The starting design is an antibody Fv set against a Veg family protein from Pumilibacteraceae, or possibly one domain of that protein.

Target: MRKCAKSIDEVKDYVRNLVGSPLKISVNKGRKKIIRYSGSVLAVYPQVFTLKIADNKNLELLSCSYSDIICGDIKLSEATAR

Starting design: VH: EVQLQQSGPVLVKPGASVKISCKASGYKITSYQMHWVRQSNGKSLEWIGRIGPSNGRTSYKHNFKDKASLTVDKSSSTAYMELHSLTSEDSAVYYCARENDEYWGQGTTLTVSS VL: QAVVTQESALTTSPGETVTLTCRSSTGAISRLYAANWVQEKPDHLFTGLIAGFIYRLPGVPARFSGSLIGDKAALTITGAQTEDEAIYFCALMDPTLQVFGGGTKLTVL

Predicted complex (target, then binder):
Amino acid sequence: MRKCAKSIDEVKDYVRNLVGSPLKISVNKGRKKIIRYSGSVLAVYPQVFTLKIADNKNLELLSCSYSDIICGDIKLSEATAR
Amino acid sequence: EVQLQQSGPVLVKPGASVKISCKASGYKITSYQMHWVRQSNGKSLEWIGRIGPSNGRTSYKHNFKDKASLTVDKSSSTAYMELHSLTSEDSAVYYCARENDEYWGQGTTLTVSS
Amino acid sequence: QAVVTQESALTTSPGETVTLTCRSSTGAISRLYAANWVQEKPDHLFTGLIAGFIYRLPGVPARFSGSLIGDKAALTITGAQTEDEAIYFCALMDPTLQVFGGGTKLTVL
């Protein structure tokens, strides 16, 4: 299980530990189109989690599946101030 | 089965501090956020704040930022809320609630009386 | 400061469909990020029903459903039962806080 895909439960735990942290968010829209946002995890639900988007007036909330993290379509990293 | 067991009722004088406990069983306390809410007599529920599952990060409603302090002790599976500089306006029933308001403690009655 | 408004009381009968609503004084509900529904039964027994407008929490009976109707969050009980007599609170969330409504007392005669 080296470099294995994360399980849904592991992804849920990962996302929960990001609640309240400022994030860099990368969304793969397909065909090599990557859109980047700033935001935070707002809520974690059994089926999905939600992101608050801070830097786009036309998109304030993004609903994501946990498999979006597993497949790499959504990537989250902490946005450290330094 | 998931249970949140809170400490018993508290009667204190104005100016005191109190620490309310919320012991979690049936799950790992580090796996879910914990929220704290109060209900004053005859009033709606008022959200106080939340604490992150393993990293201990807190967020507070602005009027509770200097009133409440939230912590978690992983070894005892217990969340705590400390309330400072109590006044009679702080008399209420205080609840812990697991993320999404799914499971609630039984409540802790706090009475602040001179 | 947002005020969350709910019906103070509603009466229904067993088998009927009843809808409880929840709205913000400061704007359309569509600008909020979530609504949760909580049931309170006697002796301060609180149980979560719905999170995030629509997500039924584990173990909640299927007769409970959440929705967004116009500018309001809604809790619908399809085929109310006598055990559904309770107080129902909604909570509206934005990115920085959670605000509870005053609760709706549901009577099932």
């Amino acid at each position: 299980m080296r470099k294995c895909a994360k399980s849904i439960d592991e992804v849920k735990d990962y996302v929960r530990n990001l609640v309240g942290s400022p994030l860099k968010i990368s969304v793969n829209k397909g065909r090599k189109k990557i859109i980047r946002y700033s935001g935070s995890v707002l809520a974690v639900y059994p089926q999905v989690f939600t992101l608050k988007i801070a830097d786009n007036k036309n998109l304030e909330l993004l609903s994501c599946s946990y498999s979006d993290i597993i497949c790499g379509d959504i990537k989250l990293s902490e946005a450290t101030a330094r | 089965e998931v249970q949140l067991q809170q400490s018993g009722p508290v009667l204190v004088k104005p100016g005191a501090s109190v620490k309310i406990s919320c012991k979690a069983s049936g799950y790992k306390i580090t796996s879910y956020q914990m929220h704290w809410v109060r209900q004053s007599n005859g009033k709606s529920l008022e959200w106080i704040g939340r604490i992150g599952p393993s990293n201990g990060r807190t967020s507070y409603k602005h009027n509770f930022k200097d009133k409440a302090s939230l912590t978690v002790d992983k070894s005892s599976s217990t969340a705590y809320m400390e309330l400072h500089s109590l006044t009679s306006e702080d008399s209420a029933v205080y609840y812990c609630a697991r993320e999404n308001d799914e499971y609630w403690g039984q409540g802790t009655t706090l009475t602040v009386s001179s | 400061q947002a005020v969350v408004t709910q019906e103070s009381a509603l009466t229904t009968s067993p088998g009927e469909t009843v809808t409880l609503t929840c709205r913000s004084s400061t704007g359309a509900i569509s600008r909020l990020y979530a609504a949760n529904w909580v049931q309170e039964k006697p002796d301060h027994l609180f149980t979560g029903l719905i999170a995030g407008f629509i997500y039924r929490l584990p173990g909640v009976p299927a007769r409970f459903s959440g929705s967004l109707i116009g500018d309001k969050a809604a809790l619908t009980i399809t085929g109310a039962q006598t055990e559904d007599e309770a107080i129902y609170f909604c909570a509206l969330m934005d990115p920085t806080l959670q605000v509870f409504g005053g609760g709706t007392k549901l009577t099932v005669l």

Residues are numbered sequentially along each chain, not by an antibody scheme. All structures and binding effects described here are predicted by computation, and none has been measured.

The heavy chain lies against a target helix carrying R16 and N17 and the loop that follows it. Heavy-chain E99 forms a salt bridge with target R16, heavy-chain S54 and N55 hydrogen-bond to target N17, and heavy-chain R57 reaches target S21 and E78. The light chain covers target strand residues L42, E60 and L61, and both chains meet at target Y45. Each variant is compared with the parent, meaning the best design so far.

## Variant 1: heavy-chain N100G

Heavy-chain N100G, in CDR-H3, is predicted to weaken binding sharply. The asparagine hydrogen-bonds to the backbone of target V44 and packs against target Y45. With glycine, the Fv has no reliable placement on the target. Losing the side chain probably removes an anchor and loosens the loop as well.

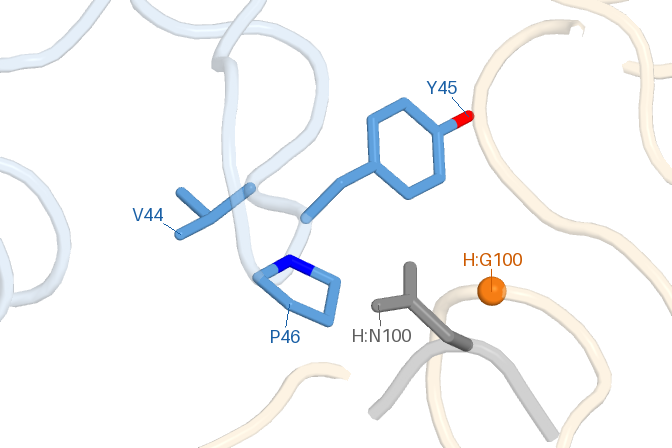
Heavy-chain N100G beside target V44, Y45 and P46, with the old side chain in gray, the new in orange and target residues in blue. Here and below, any dashes link polar atoms that lie close in one sampled model; the text goes by what most predictions agree on, which may be fewer bonds.

## Variant 2: heavy-chain Y32D, light-chain R31S

Combining heavy-chain Y32D in CDR-H1 with light-chain R31S in CDR-L1 is expected to give a much weaker binder. The tyrosine lies against target R16, while the arginine only grazes target E60. The variant's pose is uncertain. Aspartate complements arginine in charge but lacks a ring's broad packing surface, which may matter here, though either substitution could be responsible.

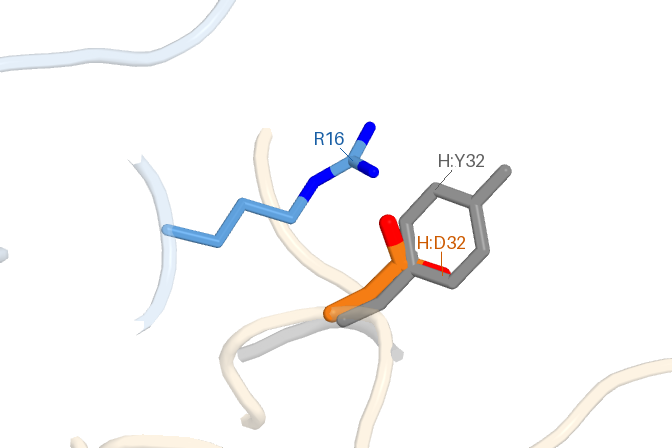
Heavy-chain Y32D near target R16, overlaid on the parent's pose.

## Variant 3: heavy-chain S54N, E99L

Heavy-chain S54N in CDR-H2 and E99L in CDR-H3 are together predicted to impair binding severely. In the parent, S54 hydrogen-bonds to target N17, and E99 both packs and pairs its charge with target R16. No convincing complex emerges for the variant. Leucine cannot form that salt bridge, a plausible cause, but its effect cannot be separated from that of S54N.

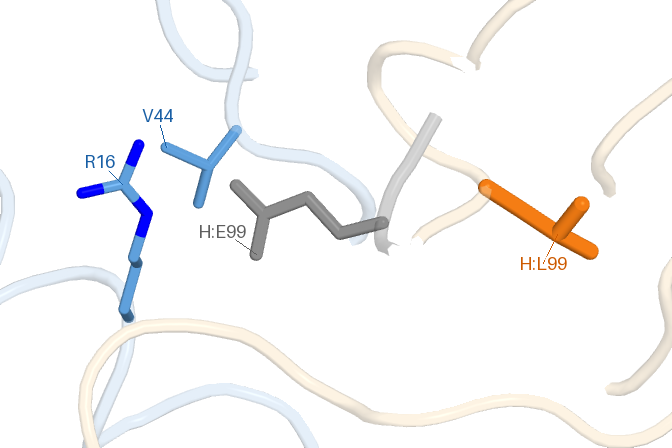
Heavy-chain E99L with target R16 and V44, overlaid on the parent's pose.

## Variant 4: heavy-chain G52I

Heavy-chain G52I, in CDR-H2, is predicted to improve binding. The glycine makes no persistent contact, whereas isoleucine packs against target V19. A branched aliphatic side chain suits a valine, and it probably fills vacant space without displacing the nearby polar contacts. Elsewhere, light-chain L57 now meets target P46. This variant becomes the parent.

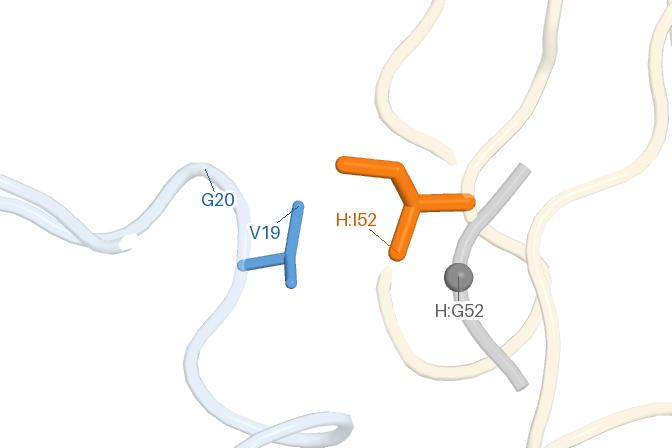
Heavy-chain G52I beside target V19 and G20.

## Variant 5: light-chain A51E, P58I

With light-chain A51E in the framework and P58I in CDR-L2, the Fv is expected to be a far weaker binder. A51 rests against target Y45 and P58 against target P46, and the variant has no well-defined pose. Glutamate may bring too much bulk and charge to this close contact, while replacing proline could alter the loop's shape.

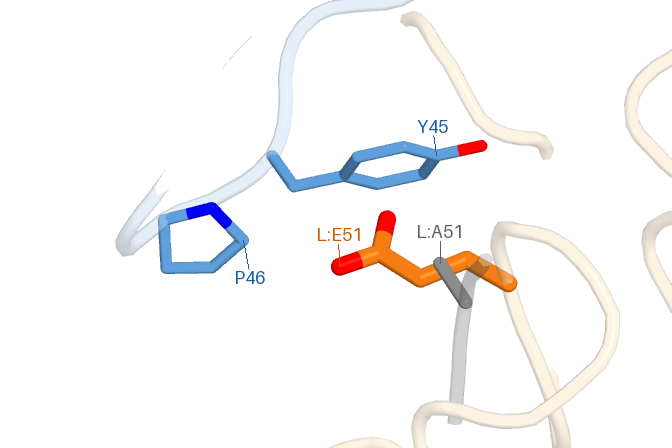
Light-chain A51E beside target Y45 and P46.

## Variant 6: light-chain A51L, P95Q

Light-chain A51L, paired with P95Q in CDR-L3, is predicted to weaken binding greatly. The parent's alanine contacts target Y45, and its proline sits against target L42 and K52. The variant cannot be placed with confidence. Leucine keeps position 51 nonpolar but enlarges it, and glutamine replaces a rigid, nonpolar ring with a flexible, polar chain. Either could spoil the fit.

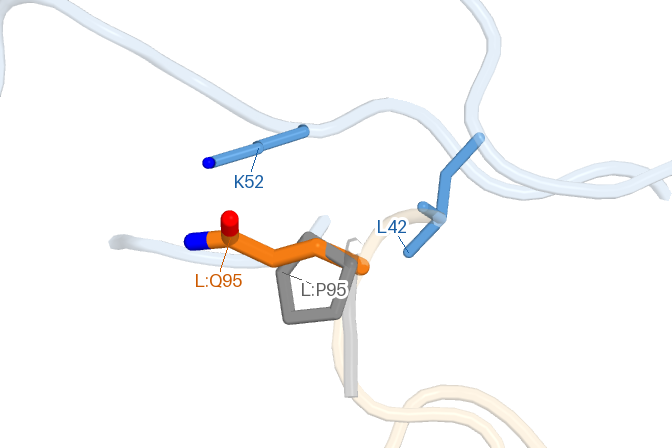
Light-chain P95Q with target L42 and K52, overlaid on the parent's pose.

## Variant 7: heavy-chain S31F

Heavy-chain S31F, in CDR-H1, is predicted to impair binding heavily. Serine only brushes target D13 and R16 in this parent, yet phenylalanine leaves the binding mode unresolved. Such light contacts do not explain the size of the effect. Perhaps a large hydrophobic ring cannot be accommodated against this polar face of the helix.

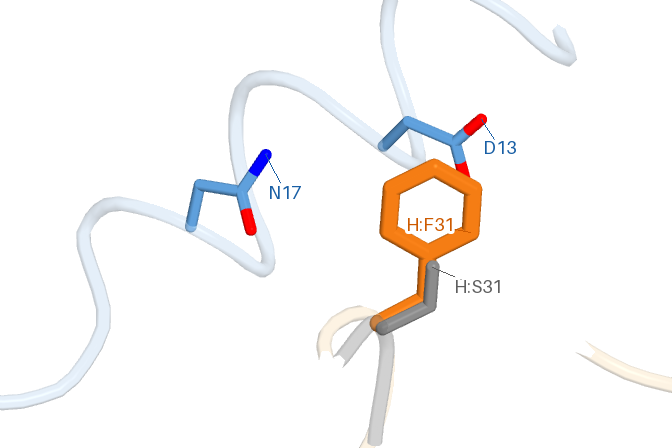
Heavy-chain S31F near target D13 and N17, overlaid on the parent's pose.

## Variant 8: light-chain Y33L

Light-chain Y33L, in CDR-L1, is predicted to leave binding about the same. The tyrosine packs against target L42 and L61 and hydrogen-bonds to target E60. Leucine keeps none of these contacts, and light-chain P95 also loses its packing on target K52. The tyrosine's contacts apparently contribute less than their appearance suggests. The substitution is not carried forward.

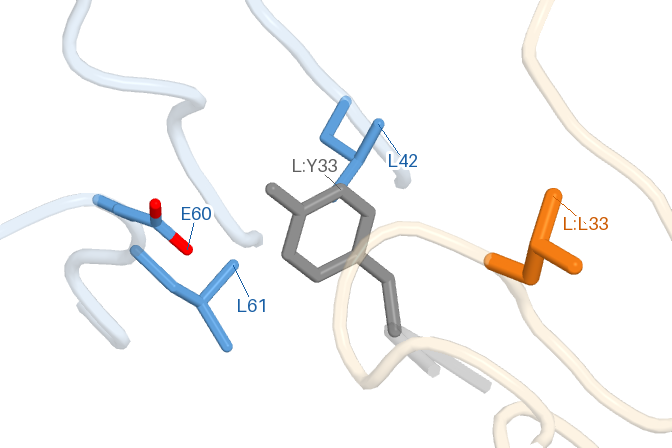
Light-chain Y33L with target L42, E60 and L61.

## Variant 9: light-chain A51F

The framework substitution light-chain A51F is expected to make a much weaker binder. Alanine's contact with target Y45 gives way to an uncertain pose. Phenylalanine might in principle stack with a tyrosine, but there is probably no room for it. Crowding would also fit the glutamate and leucine variants here, although only phenylalanine is tested alone.

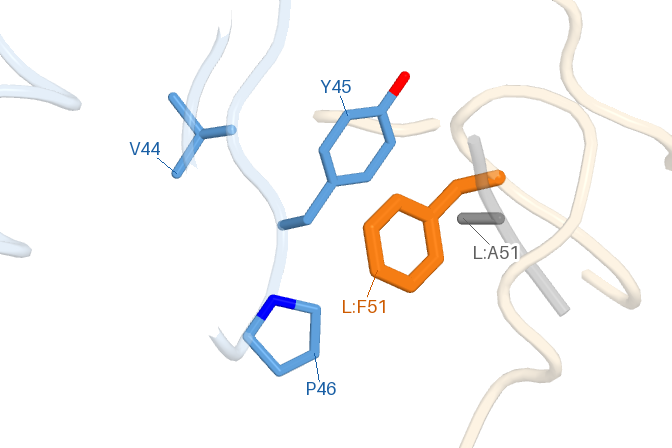
Light-chain A51F beside target V44, Y45 and P46.

## Variant 10: heavy-chain N100D, light-chain F53K

Heavy-chain N100D together with light-chain F53K, in CDR-L2, is predicted to weaken binding drastically. N100 engages target V44 and Y45, F53 has no lasting target contact, and the variant does not settle into a dependable pose. Aspartate has asparagine's shape but cannot normally donate a side-chain hydrogen bond, which would matter if the partner is the V44 carbonyl. F53K may also disturb its own loop.

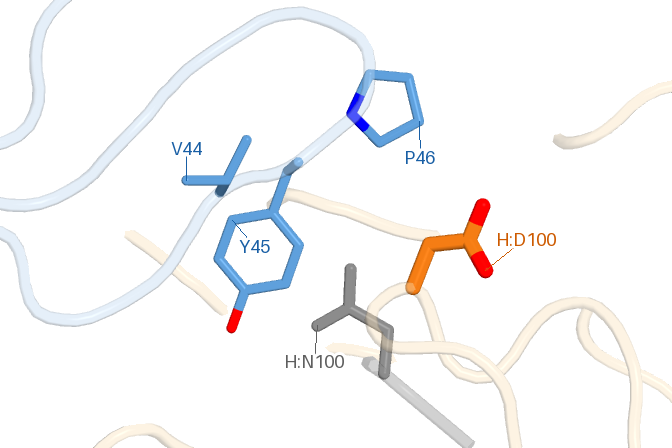
Heavy-chain N100D beside target V44, Y45 and P46.

## Variant 11: heavy-chain N100Y

For heavy-chain N100Y, binding is predicted to be severely impaired. The hydrogen bond to target V44 and the packing on target Y45 are replaced by no trustworthy arrangement. Considered alongside glycine and aspartate, tyrosine suggests that this site needs both the compact size and the amide chemistry of asparagine.

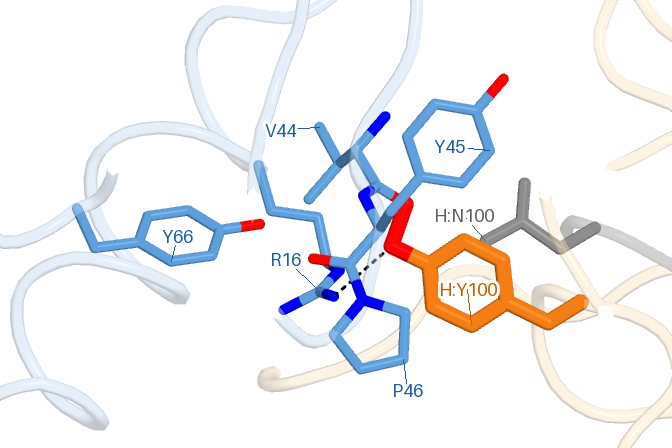
Heavy-chain N100Y with target R16, V44, Y45, P46 and Y66.

## Variant 12: heavy-chain Y32D, S54R

Heavy-chain Y32D with S54R is expected to yield a far weaker binder. In this parent, Y32 packs on and hydrogen-bonds to target R16, while S54 lightly touches target N17. The variant's position on the target is unclear. Both variants containing Y32D fare badly, which casts suspicion on it, but so do both that enlarge S54, and neither change is tested alone.

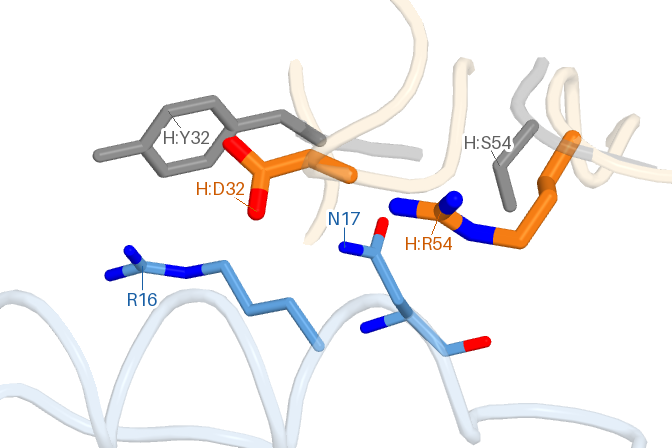
Heavy-chain S54R and Y32D near target R16 and N17, overlaid on the parent's pose.

## Variant 13: light-chain G52R

Light-chain G52R, in CDR-L2, is predicted to weaken binding by a wide margin. Glycine just reaches target Y45, and with arginine no credible pose is found. The long, charged side chain may be hard to fit in this parent's arrangement, or the loop may depend on glycine's backbone freedom.

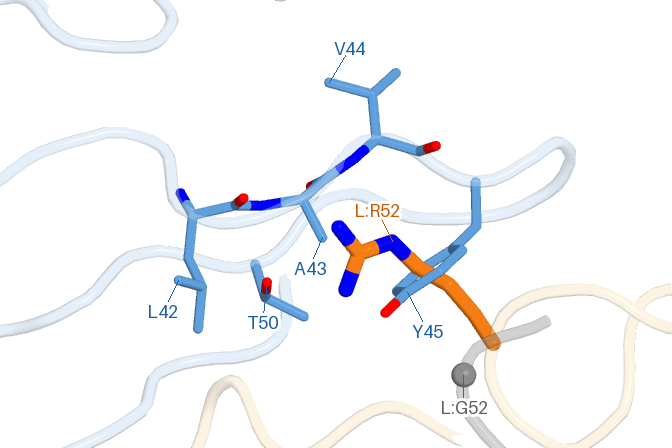
Light-chain G52R with target L42, A43, V44, Y45 and T50, overlaid on the parent's pose.

## Variant 14: light-chain D94E, T96N

Light-chain D94E and T96N, both in CDR-L3, are predicted to strengthen binding substantially. Neither original residue holds a steady target contact. E94 now skims target L42 and K52, while N96 packs against target G20 and hydrogen-bonds to its backbone. A glycine leaves the main chain accessible, which suits an amide partner.

The pose also shifts. Heavy-chain N55 and R57 gain hydrogen bonds to the backbone of target N17, and the backbone of light-chain L32 gains one to target K52. Heavy-chain Y32 stops packing on target R16, and light-chain Y33 on target L42 and L61. N96 makes the clearer new contact, but the gain belongs to the pair, and both are carried into the new parent.

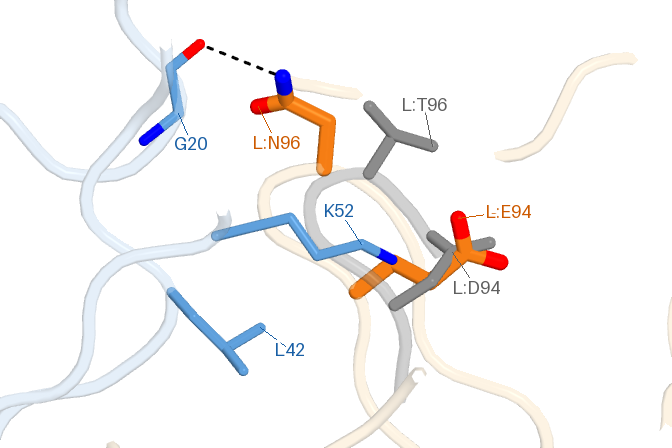
Light-chain T96N and D94E with target G20, L42 and K52, the earlier binder overlaid on the variant's pose.

## Variant 15: heavy-chain Q33L, light-chain R31K

Heavy-chain Q33L in CDR-H1, with light-chain R31K in CDR-L1, is expected to give a stronger binder. Glutamine only skirts target R16 and V19, whereas leucine packs against both, a good match for valine and the aliphatic stem of arginine. Nearby, heavy-chain R50 gains a hydrogen bond to the backbone of target V19, and heavy-chain I52 packs on target N17.

Light-chain R31 had packed and formed a salt bridge with target E60, but lysine makes only glancing contact with E60 and L61. Light-chain A51 also loses its packing on target Y45. The heavy-chain gains plausibly outweigh these losses, though the substitutions are not tested separately. Both pass into the new parent.

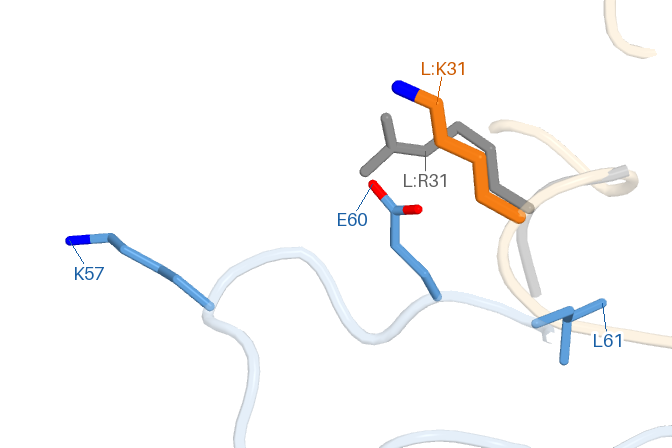
Light-chain R31K with target K57, E60 and L61.

## Variant 16: heavy-chain I52L, light-chain E94P

Heavy-chain I52L combined with light-chain E94P is predicted to impair binding greatly. Leucine retains isoleucine's packing on target N17 and adds R16, while proline loses glutamate's faint contact with target L42. Light-chain Y33 now packs on target L42 and K52, and light-chain A51 on target Y45.

However, heavy-chain L33 loses its packing on target V19, and heavy-chain R50 and N55 lose their hydrogen bonds to the backbones of target V19 and N17. These contacts seem to matter more than the light-chain gains. Either leucine's different branching or proline's constraint on CDR-L3 could cause the rearrangement.

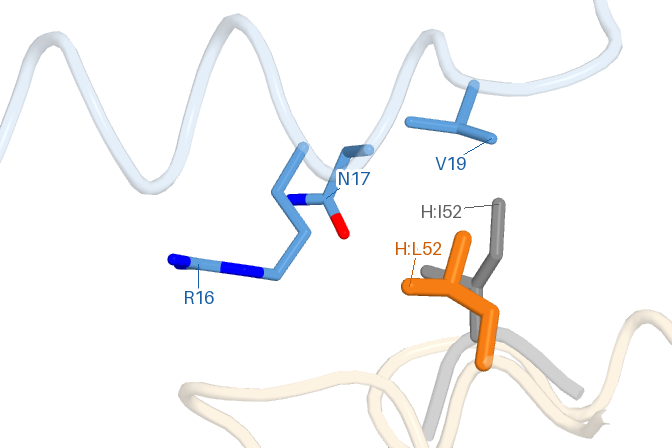
Heavy-chain I52L with target R16, N17 and V19.

## Variant 17: light-chain G52R, Y55D

Light-chain G52R and Y55D, both in CDR-L2, are predicted to weaken binding. Where glycine barely reached target Y45, arginine packs on Y45 and V48, but aspartate gives up tyrosine's packing on Y45. The new contact probably fails to compensate for the lost aromatic one. Arginine does find a place here, unlike in variant 13, though both the parent and position 55 differ.

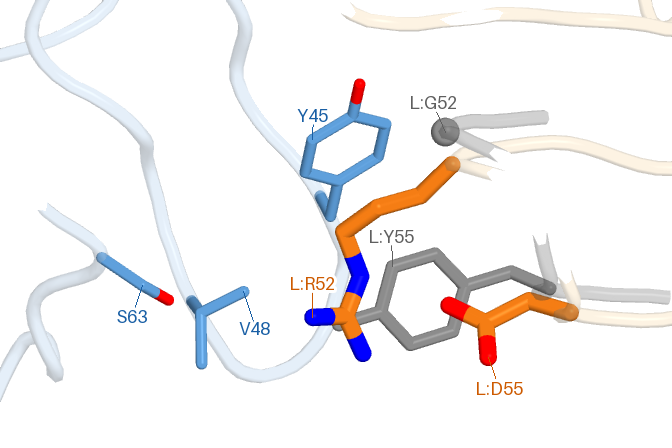
Light-chain G52R and Y55D with target Y45, V48 and S63.

## The resulting design

The best design overall is variant 15, carrying heavy-chain Q33L and G52I and light-chain R31K, D94E and T96N. Its interface is modelled with confidence, and it is expected to be a much stronger binder than the starting design.

Final design: VH: EVQLQQSGPVLVKPGASVKISCKASGYKITSYLMHWVRQSNGKSLEWIGRIIPSNGRTSYKHNFKDKASLTVDKSSSTAYMELHSLTSEDSAVYYCARENDEYWGQGTTLTVSS VL: QAVVTQESALTTSPGETVTLTCRSSTGAISKLYAANWVQEKPDHLFTGLIAGFIYRLPGVPARFSGSLIGDKAALTITGAQTEDEAIYFCALMEPNLQVFGGGTKLTVL

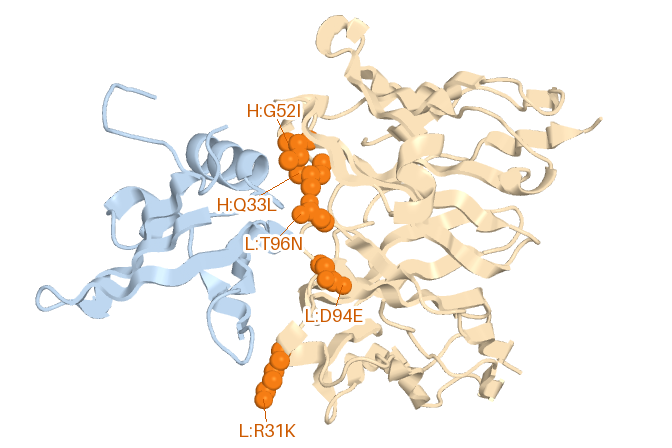
The final complex, with the target in pale blue, the binder in pale orange and side chains that differ from the start as orange spheres.

## What this target wants

The predictions favor close coverage of target R16 through S21, combining aliphatic packing with hydrogen bonds to the target's main chain. Heavy-chain L33 covers target R16 and V19, heavy-chain I52 lies against target N17, and the acidic heavy-chain E99 pairs with target R16. Polar side chains at heavy-chain R50, N55 and R57 and light-chain N96 engage the backbone of target N17, V19 and G20, with R57 also reaching target S21 and E78.

Around target V44 and Y45, the predictions favor asparagine at heavy-chain 100, small residues at light-chain 51 and 52, and probably an aromatic ring at light-chain 55. Light-chain P95 supplies compact packing against target S40, L42 and K52. Contacts with target E60 and L61 appear more dispensable.

The clearest things to avoid are replacing heavy-chain N100 and adding bulk at heavy-chain S31 or light-chain A51 and G52. Evidence from paired substitutions also argues for keeping heavy-chain Y32, S54 and E99, and against trading the contacts around target N17 and V19 for more light-chain packing.